Designing an antibody Fv against a DUF4359 domain-containing protein

The binder covers a mostly helical patch of a DUF4359 domain-containing protein from Pseudomonadota, a surface mixing hydrophobic and polar side chains, with a few loop and strand residues.

Target sequence: MKWIVLLLIIAGVAGYFTRPEEAVMREAANAVLSDPQSVSEGFESVATTLAGDRAYDNYYVAAKYNVTLDNQPVVTCWGAFTQVQCNRAADTRTGG

Starting Fv: VH: QVQLQESGPGLVAPSQSLSITCTVSGFSLTSSYINWVRQPPGKGLEWLGMIAKSGKTYYNSALKSRLSISKDNSKSQVFLKMNSLHTDDTARYYCARLDPYTMDYWGQGTTLTVSS VL: DIVLTQSPASLSASVGETVTITCRASGNIYNFLAWYQQKQGKSPQLLVYSAKYLADGVPSRFSGSGSGTQYSLKINSLQPEDFGSYYCQHYYSRPITFGGGTKLEIK

Modelled complex:
Amino acid sequence: MKWIVLLLIIAGVAGYFTRPEEAVMREAANAVLSDPQSVSEGFESVATTLAGDRAYDNYYVAAKYNVTLDNQPVVTCWGAFTQVQCNRAADTRTGG
Amino acid sequence: QVQLQESGPGLVAPSQSLSITCTVSGFSLTSSYINWVRQPPGKGLEWLGMIAKSGKTYYNSALKSRLSISKDNSKSQVFLKMNSLHTDDTARYYCARLDPYTMDYWGQGTTLTVSS
Amino acid sequence: DIVLTQSPASLSASVGETVTITCRASGNIYNFLAWYQQKQGKSPQLLVYSAKYLADGVPSRFSGSGSGTQYSLKINSLQPEDFGSYYCQHYYSRPITFGGGTKLEIK
């Protein structure tokens, strides 16, 4: 029983110190924005870099980095244990 | 059939103010971002500012104290105002739509000459 | 502010030749780069966005490439309608800035 508690403490400490920083997650989001897969994503990227909002949410052992334009999600990134994974939302301006 | 057309005074004296109107057709200002760009004679392009679909404005910091951008969605018009004109402000002034590319549609531009 | 340095400032070439124009940024712009063509007395027209994607209606003889601080525009098999000035532009941060331009003259 106390070995399980020790392992959880070690995992929590490791997660806390390996949580990606905002700058790392910002770079990952920028990489997604800079490589649009369509013409409409290209415009969305331009508008987002010039007029969008960015937020970094710290969940201690993980973090969320959210990029929005006009309160609609454009890129959402999650980071934990030095890893960052980003997803680009479908561009609703084109109906899809 | 997207069109943008600039109209302005042509000739203005130093220290006075400029007002240029961009009239758009073929799209709605409620769904588009409009940029203002100028080009001095024989020189390159300079970004002045942008008005978002929401009406929020963004300016080139070097010119921010002298610039004002506004729009009237119902009239399909965007306005550029600039105070305290200098001869260095002599240029062709463009409005350009930011959609779906960076600046994908430009007006023909209107020439402003600032001279005594 | 990000400064874009274009080279060459002017270029003469014959129809059918291939030319390359370069744009160097003073800092990483992460492929937030566009290329414009401006013919004498006309407004600029978008050619390339995000460093490498062609705008609608742009002939495939145009291509963009590069990353980081180094970008280029290549025109294969130059046509008479391609003469004019070419500008790079970044949209990584405010203010938006343009390169100084490259004047392309057809022999």

Binder residues are marked heavy or light, and numbering runs sequentially along each chain. Every structure and effect on binding here comes from computation rather than experiment. Each mutant is compared with the baseline, the best design so far, initially the starting Fv, which has no reliable placement on the target.

Mutant 1. The heavy K53→S + L98→D + D99→I mutant is predicted to bind less tightly than the baseline. It removes a positive charge from CDR-H2 and shifts a negative one along CDR-H3. Neither design docks convincingly, so contacts cannot explain the decline, and the changes are dropped.

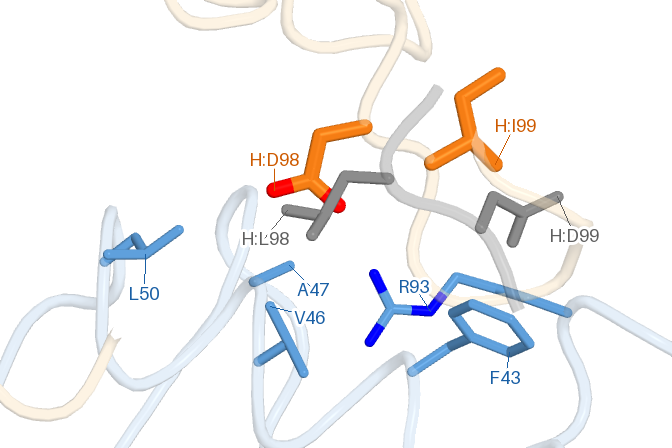
Heavy L98→D + D99→I with target F43, V46, A47 and L50; old side chains are gray, new ones orange and target residues blue. In every panel, a dashed line is a polar contact in that particular model; the text goes by what most predictions agree on, which may be fewer bonds.

Mutant 2. Heavy P100→D + T102→G + light S93→L weakens modelled binding. Losing proline and gaining glycine could loosen CDR-H3, while leucine adds bulk to CDR-L3, but without a dependable structure the cause is unknown. The baseline stands.

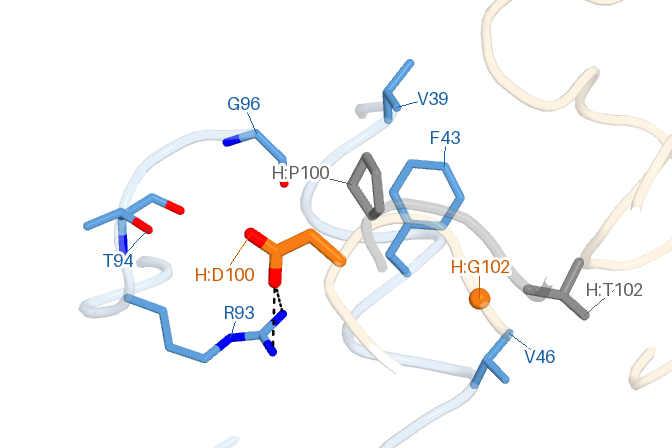
Heavy P100→D + T102→G with target V39, F43 and V46.

Mutant 3. For heavy P100→D + Y101→I + light R94→A, computed binding is weaker than the baseline's. CDR-H3 gains an acid and loses an aromatic ring, and CDR-L3 loses a positive charge. Placement remains too uncertain to interpret, and nothing is kept.

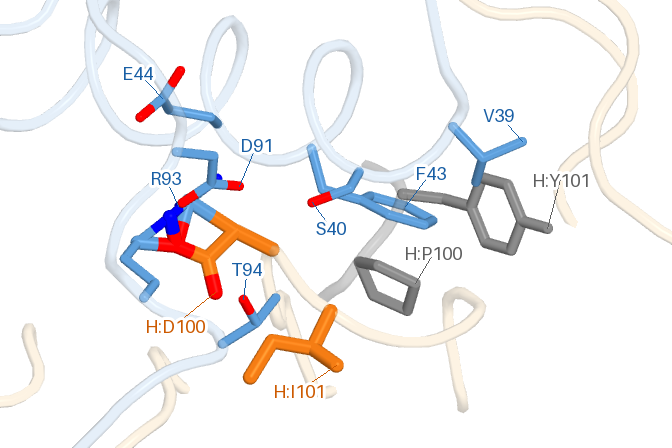
Heavy P100→D + Y101→I with target V39, S40, F43 and E44.

Mutant 4. With heavy Y58→T + Y101→W + light N31→T, predicted binding goes down. CDR-H2 loses a ring, CDR-H3 gets a larger one and CDR-L1 trades an amide for a hydroxyl. There are no trustworthy contacts to read, and the starting Fv stays.

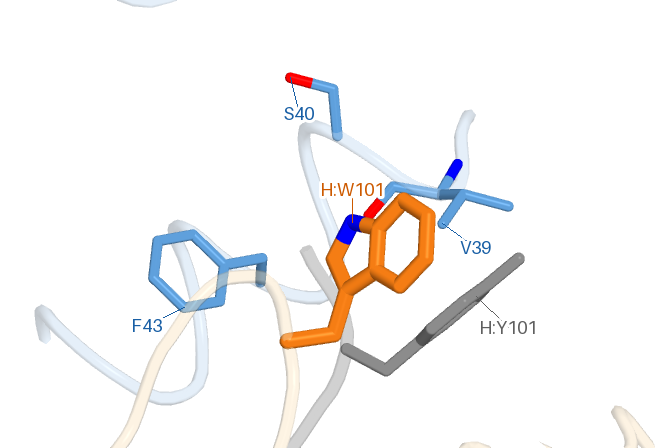
Heavy Y101→W with target V39, S40 and F43.

Mutant 5. The light S93→G mutant is expected to bind more tightly, and becomes the baseline. The Fv now has a defined placement, with this CDR-L3 glycine hydrogen-bonding to target T49, backbone to backbone. Lacking a side chain, glycine may let the loop bend or approach closely enough to form that bond.

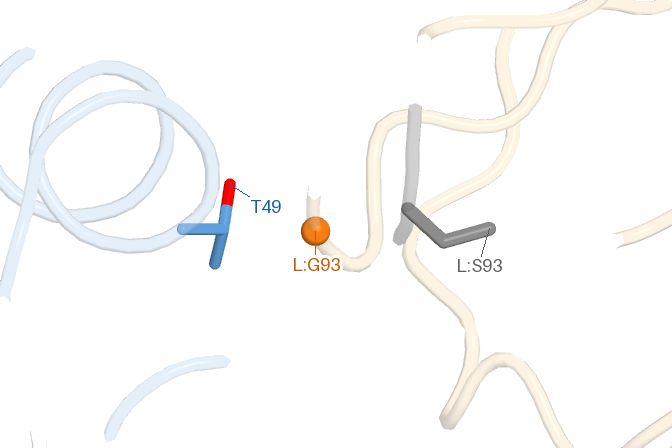
Light S93→G with target T49.

Mutant 6. Heavy L98→I + P100→G + T102→I greatly strengthens predicted binding, and all three CDR-H3 changes carry forward. Heavy L98 lies against target V46, A47 and L50; isoleucine meets target F43 and V46. Heavy P100 rests on target V39 and F43; glycine instead hydrogen-bonds to the F43 backbone. Heavy position 102 only grazes target V46 either way. Heavy Y101 gains contact with target P36 and S38 and a hydrogen bond to the V39 backbone, while light Y91 leaves target L50. The loop probably fits better around target F43, though no single change can be credited.

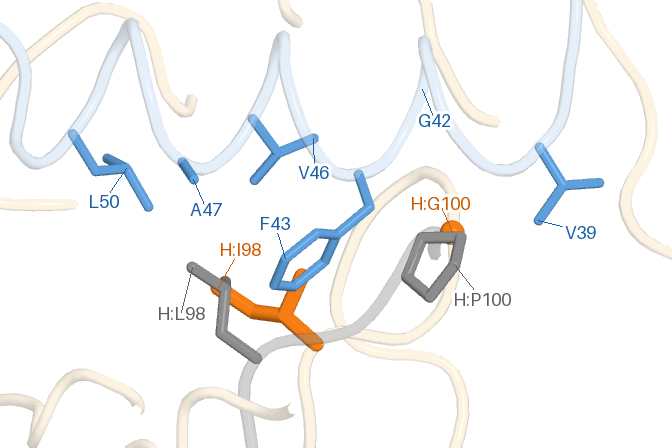
Heavy L98→I + P100→G with target V39, F43, V46 and L50.

Mutant 7. For heavy M50→V + light S50→N, modelled binding is far weaker, and the pair is discarded. In the baseline, heavy M50 in CDR-H2 presses on target L50, and light S50 in CDR-L2 skims target S34. The mutant cannot be placed reliably. Valine may be too short to replace methionine, but the asparagine could also be responsible.

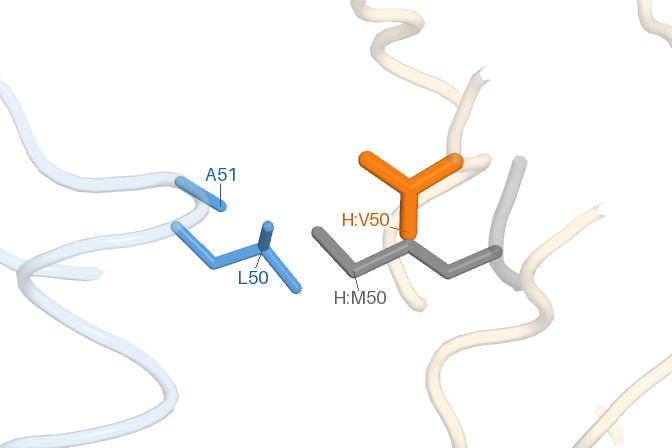
Heavy M50→V with target L50 and A51.

Mutant 8. With heavy S54→T, computed binding stays about the same, and the baseline is retained. This CDR-H2 serine has no consistent partner, and threonine merely brushes target D70. Heavy Y101 loses its contacts with target P36, S38 and V39, which suggests they contribute little.

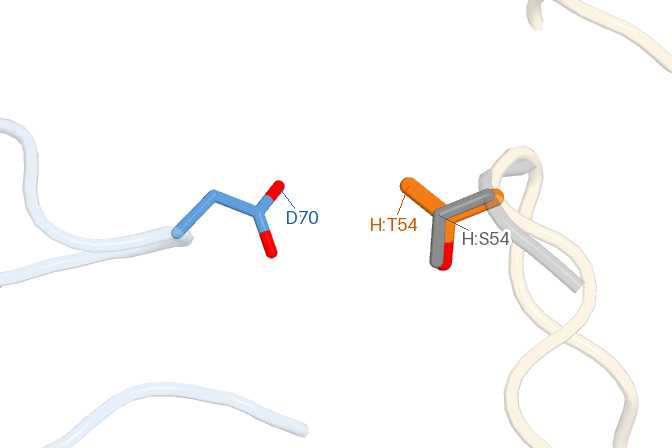
Heavy S54→T with target D70.

Mutant 9. The heavy Y58→V + light Y91→E mutant is predicted to bind far less tightly and is dropped. In the baseline, heavy Y58 covers target A51, while light Y91 in CDR-L3 leans on target V46 and hydrogen-bonds through its backbone to target T49. The mutant has no settled position. Losing both rings and putting a charge beside a hydrophobic surface are plausible costs.

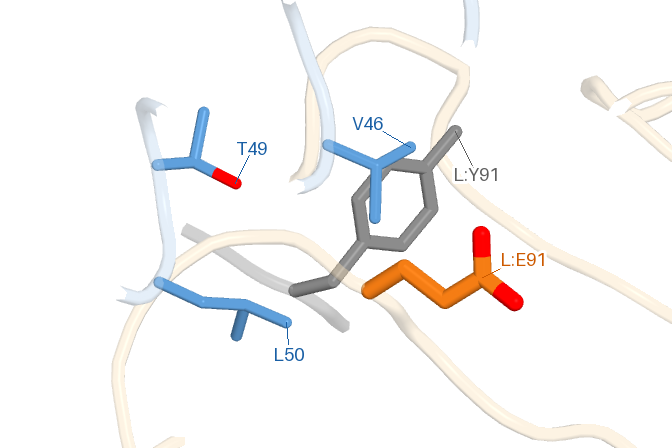
Light Y91→E with target V46, T49 and L50.

Mutant 10. Light S50→L sharply weakens modelled binding, so the baseline holds. Serine scarcely reaches target S34, whereas leucine sits against target S34 and P36. However, heavy Y33 and I98 lose their packing with target F43, and heavy G100 loses its hydrogen bond there. In this baseline, the local gain seems to cost a more valuable grip elsewhere.

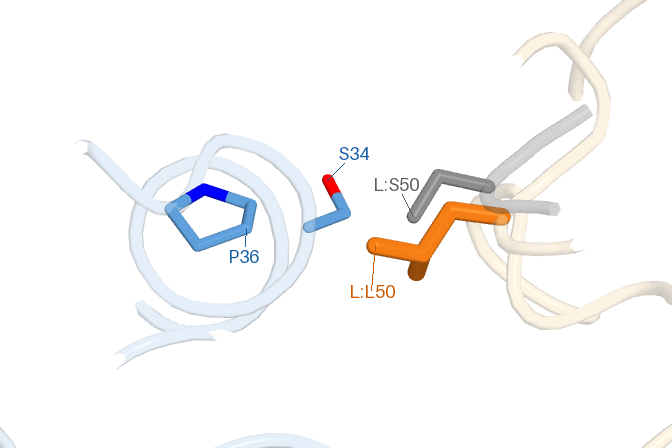
Light S50→L with target S34 and P36.

Mutant 11. For heavy Y58→L + light R94→K, expected binding is far weaker, and neither change is kept. In the baseline, heavy Y58 contacts target A51, and light R94 hydrogen-bonds to the backbone of target L50. The mutant no longer docks convincingly. Hydrophobic character and charge survive, so the tyrosine's flat ring or the arginine's forked tip may matter.

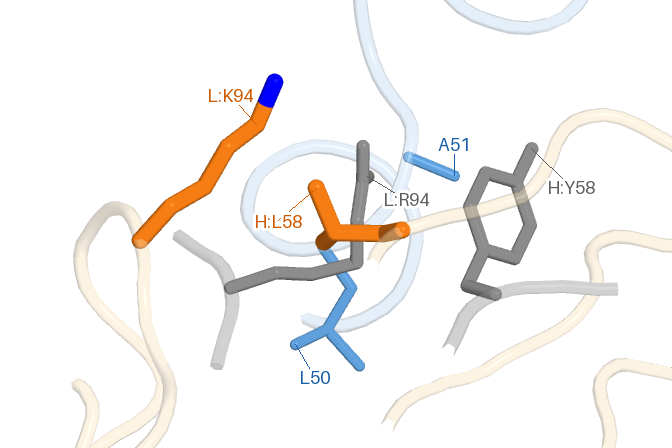
Heavy Y58→L + light R94→K with target L50 and A51.

Mutant 12. With heavy K53→S + light S50→L, predicted binding goes up, and both changes enter the baseline. Heavy K53 in CDR-H2 grazes target R93, while serine makes no lasting contact. Light L50 again meets target S34 and P36. This time the packing on target F43 survives, although heavy Y101 loses target P36, S38 and V39. Since the leucine alone is harmful, heavy K53→S makes the difference here, perhaps by relieving repulsion between positive charges. Its effect alone is untested.

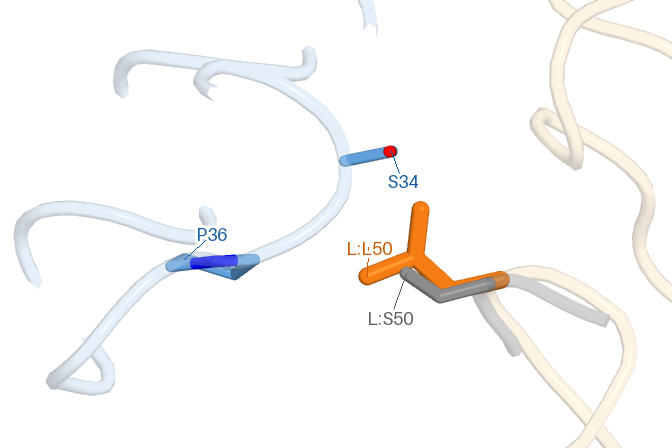
Light S50→L with target S34 and P36.

Mutant 13. The light F32→L mutant is computed to bind far less tightly and is set aside. This CDR-L1 phenylalanine spans target L33, S34 and T49; leucine keeps the latter two but loses L33. The broad ring apparently bridges these helical stretches in a way the smaller side chain cannot.

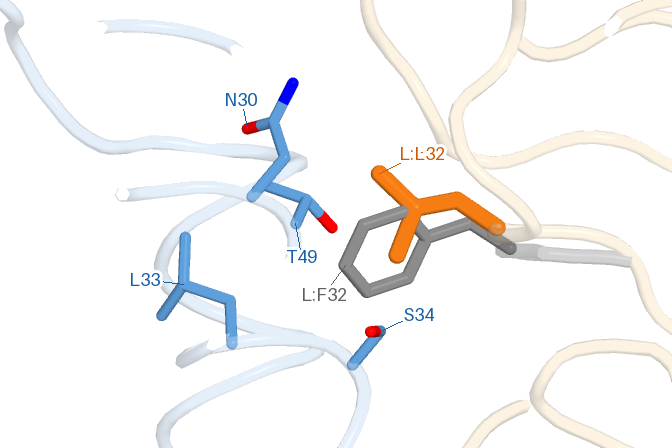
Light F32→L with target N30, L33, S34 and T49.

Mutant 14. Heavy G100→Y + light R94→K greatly weakens predicted binding and is not kept. In the current baseline, heavy G100 only skims target V39, G42 and F43. Tyrosine packs against target A47 and forms a backbone hydrogen bond there, but heavy I98 loses target F43 and V46. Light K94 preserves arginine's bond to the target L50 backbone. The bulky ring may displace CDR-H3, though the lysine cannot be cleared.

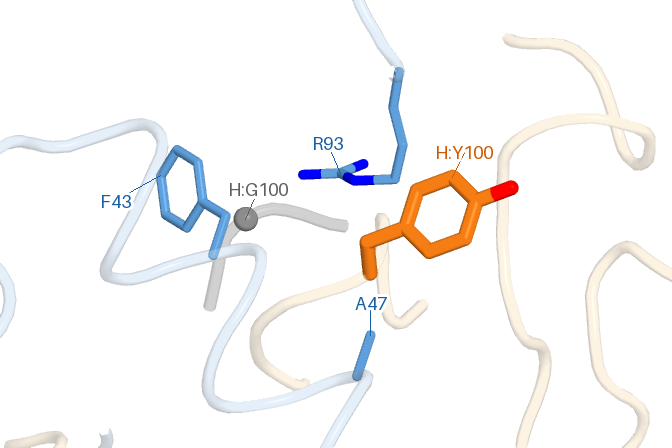
Heavy G100→Y with target F43, A47 and R93, the old binder overlaid on the new pose.

Mutant 15. For heavy Y33→F + light Y30→F + G93→D, modelled binding is far weaker, leaving the baseline unchanged. Heavy F33 in CDR-H1 keeps target F43 and A47 and adds A51; light F30 in CDR-L1 keeps target E27 and N30. Light D93 loses glycine's backbone bond to target T49, only brushing T49 and L50. That loss is the likeliest cause, although the missing tyrosine hydroxyls may contribute.

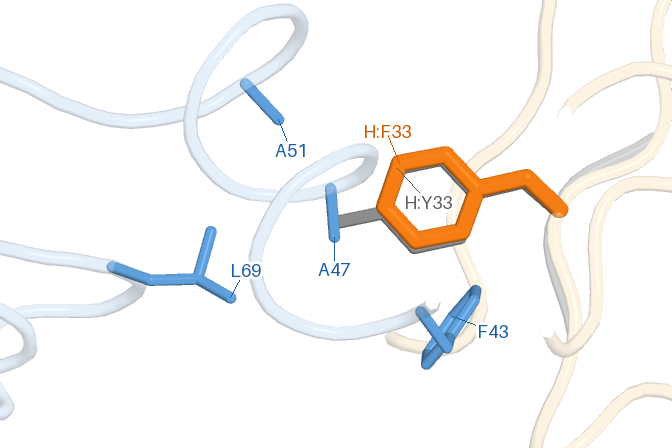
Heavy Y33→F with target F43, A47, A51 and L69.

Mutant 16. With heavy S32→R + Y33→D, computed binding falls steeply, and the pair is rejected. Arginine loses serine's faint contact with target F43. Aspartate gives up tyrosine's packing on target F43 and A47 and just reaches A51. Heavy I98 also loses target F43 and light L50 loses target S34, though heavy I102 settles against target V46. A charge probably suits this hydrophobic patch less well than a ring.

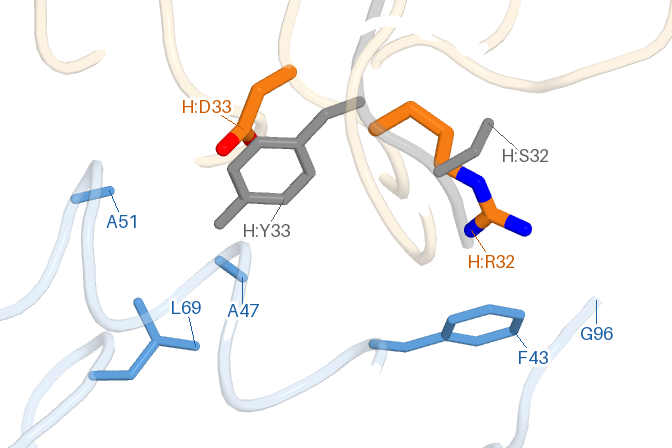
Heavy S32→R + Y33→D with target F43, A47 and A51.

The best design is mutant 12, predicted to bind far better than the start, with a confidently modelled interface. It carries heavy K53→S + L98→I + P100→G + T102→I and light S50→L + S93→G.

Final Fv: VH: QVQLQESGPGLVAPSQSLSITCTVSGFSLTSSYINWVRQPPGKGLEWLGMIASSGKTYYNSALKSRLSISKDNSKSQVFLKMNSLHTDDTARYYCARIDGYIMDYWGQGTTLTVSS VL: DIVLTQSPASLSASVGETVTITCRASGNIYNFLAWYQQKQGKSPQLLVYLAKYLADGVPSRFSGSGSGTQYSLKINSLQPEDFGSYYCQHYYGRPITFGGGTKLEIK

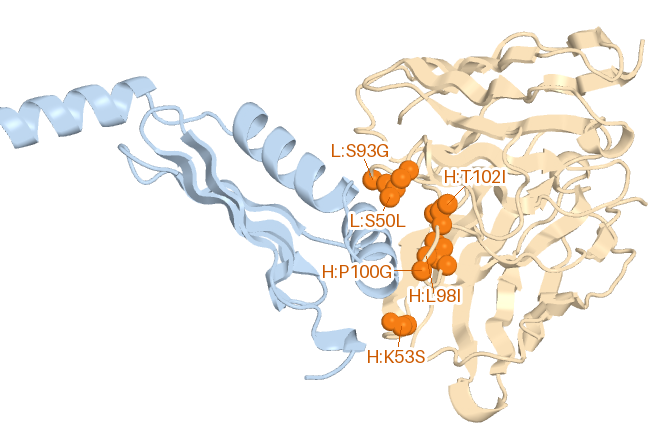
The whole final complex, with the target pale blue, the binder pale orange and side chains that differ from the start as orange spheres.

The predictions favor aromatic and hydrophobic cover for target F43, V46, A47, L50 and A51, supplied by heavy Y33, M50, Y58 and I98 and light Y91 and I96. Backbone hydrogen bonds from light Y91 and G93 to target T49 complement this packing, as does the bond from light R94 to the target L50 backbone. Alongside, the rings of light Y30, F32 and Y92 cover target E27, N30, L33 and S34, with Y92 also hydrogen-bonding to N30.

Single changes most directly support glycine at light 93 and phenylalanine at light 32. Combined changes point to isoleucine at heavy 98 and glycine at heavy 100, and favor leucine at light 50 only when paired with serine at heavy 53. The predictions argue against shrinking the interface rings, placing charges against the hydrophobic patch, and gaining a new contact at the expense of packing on target F43.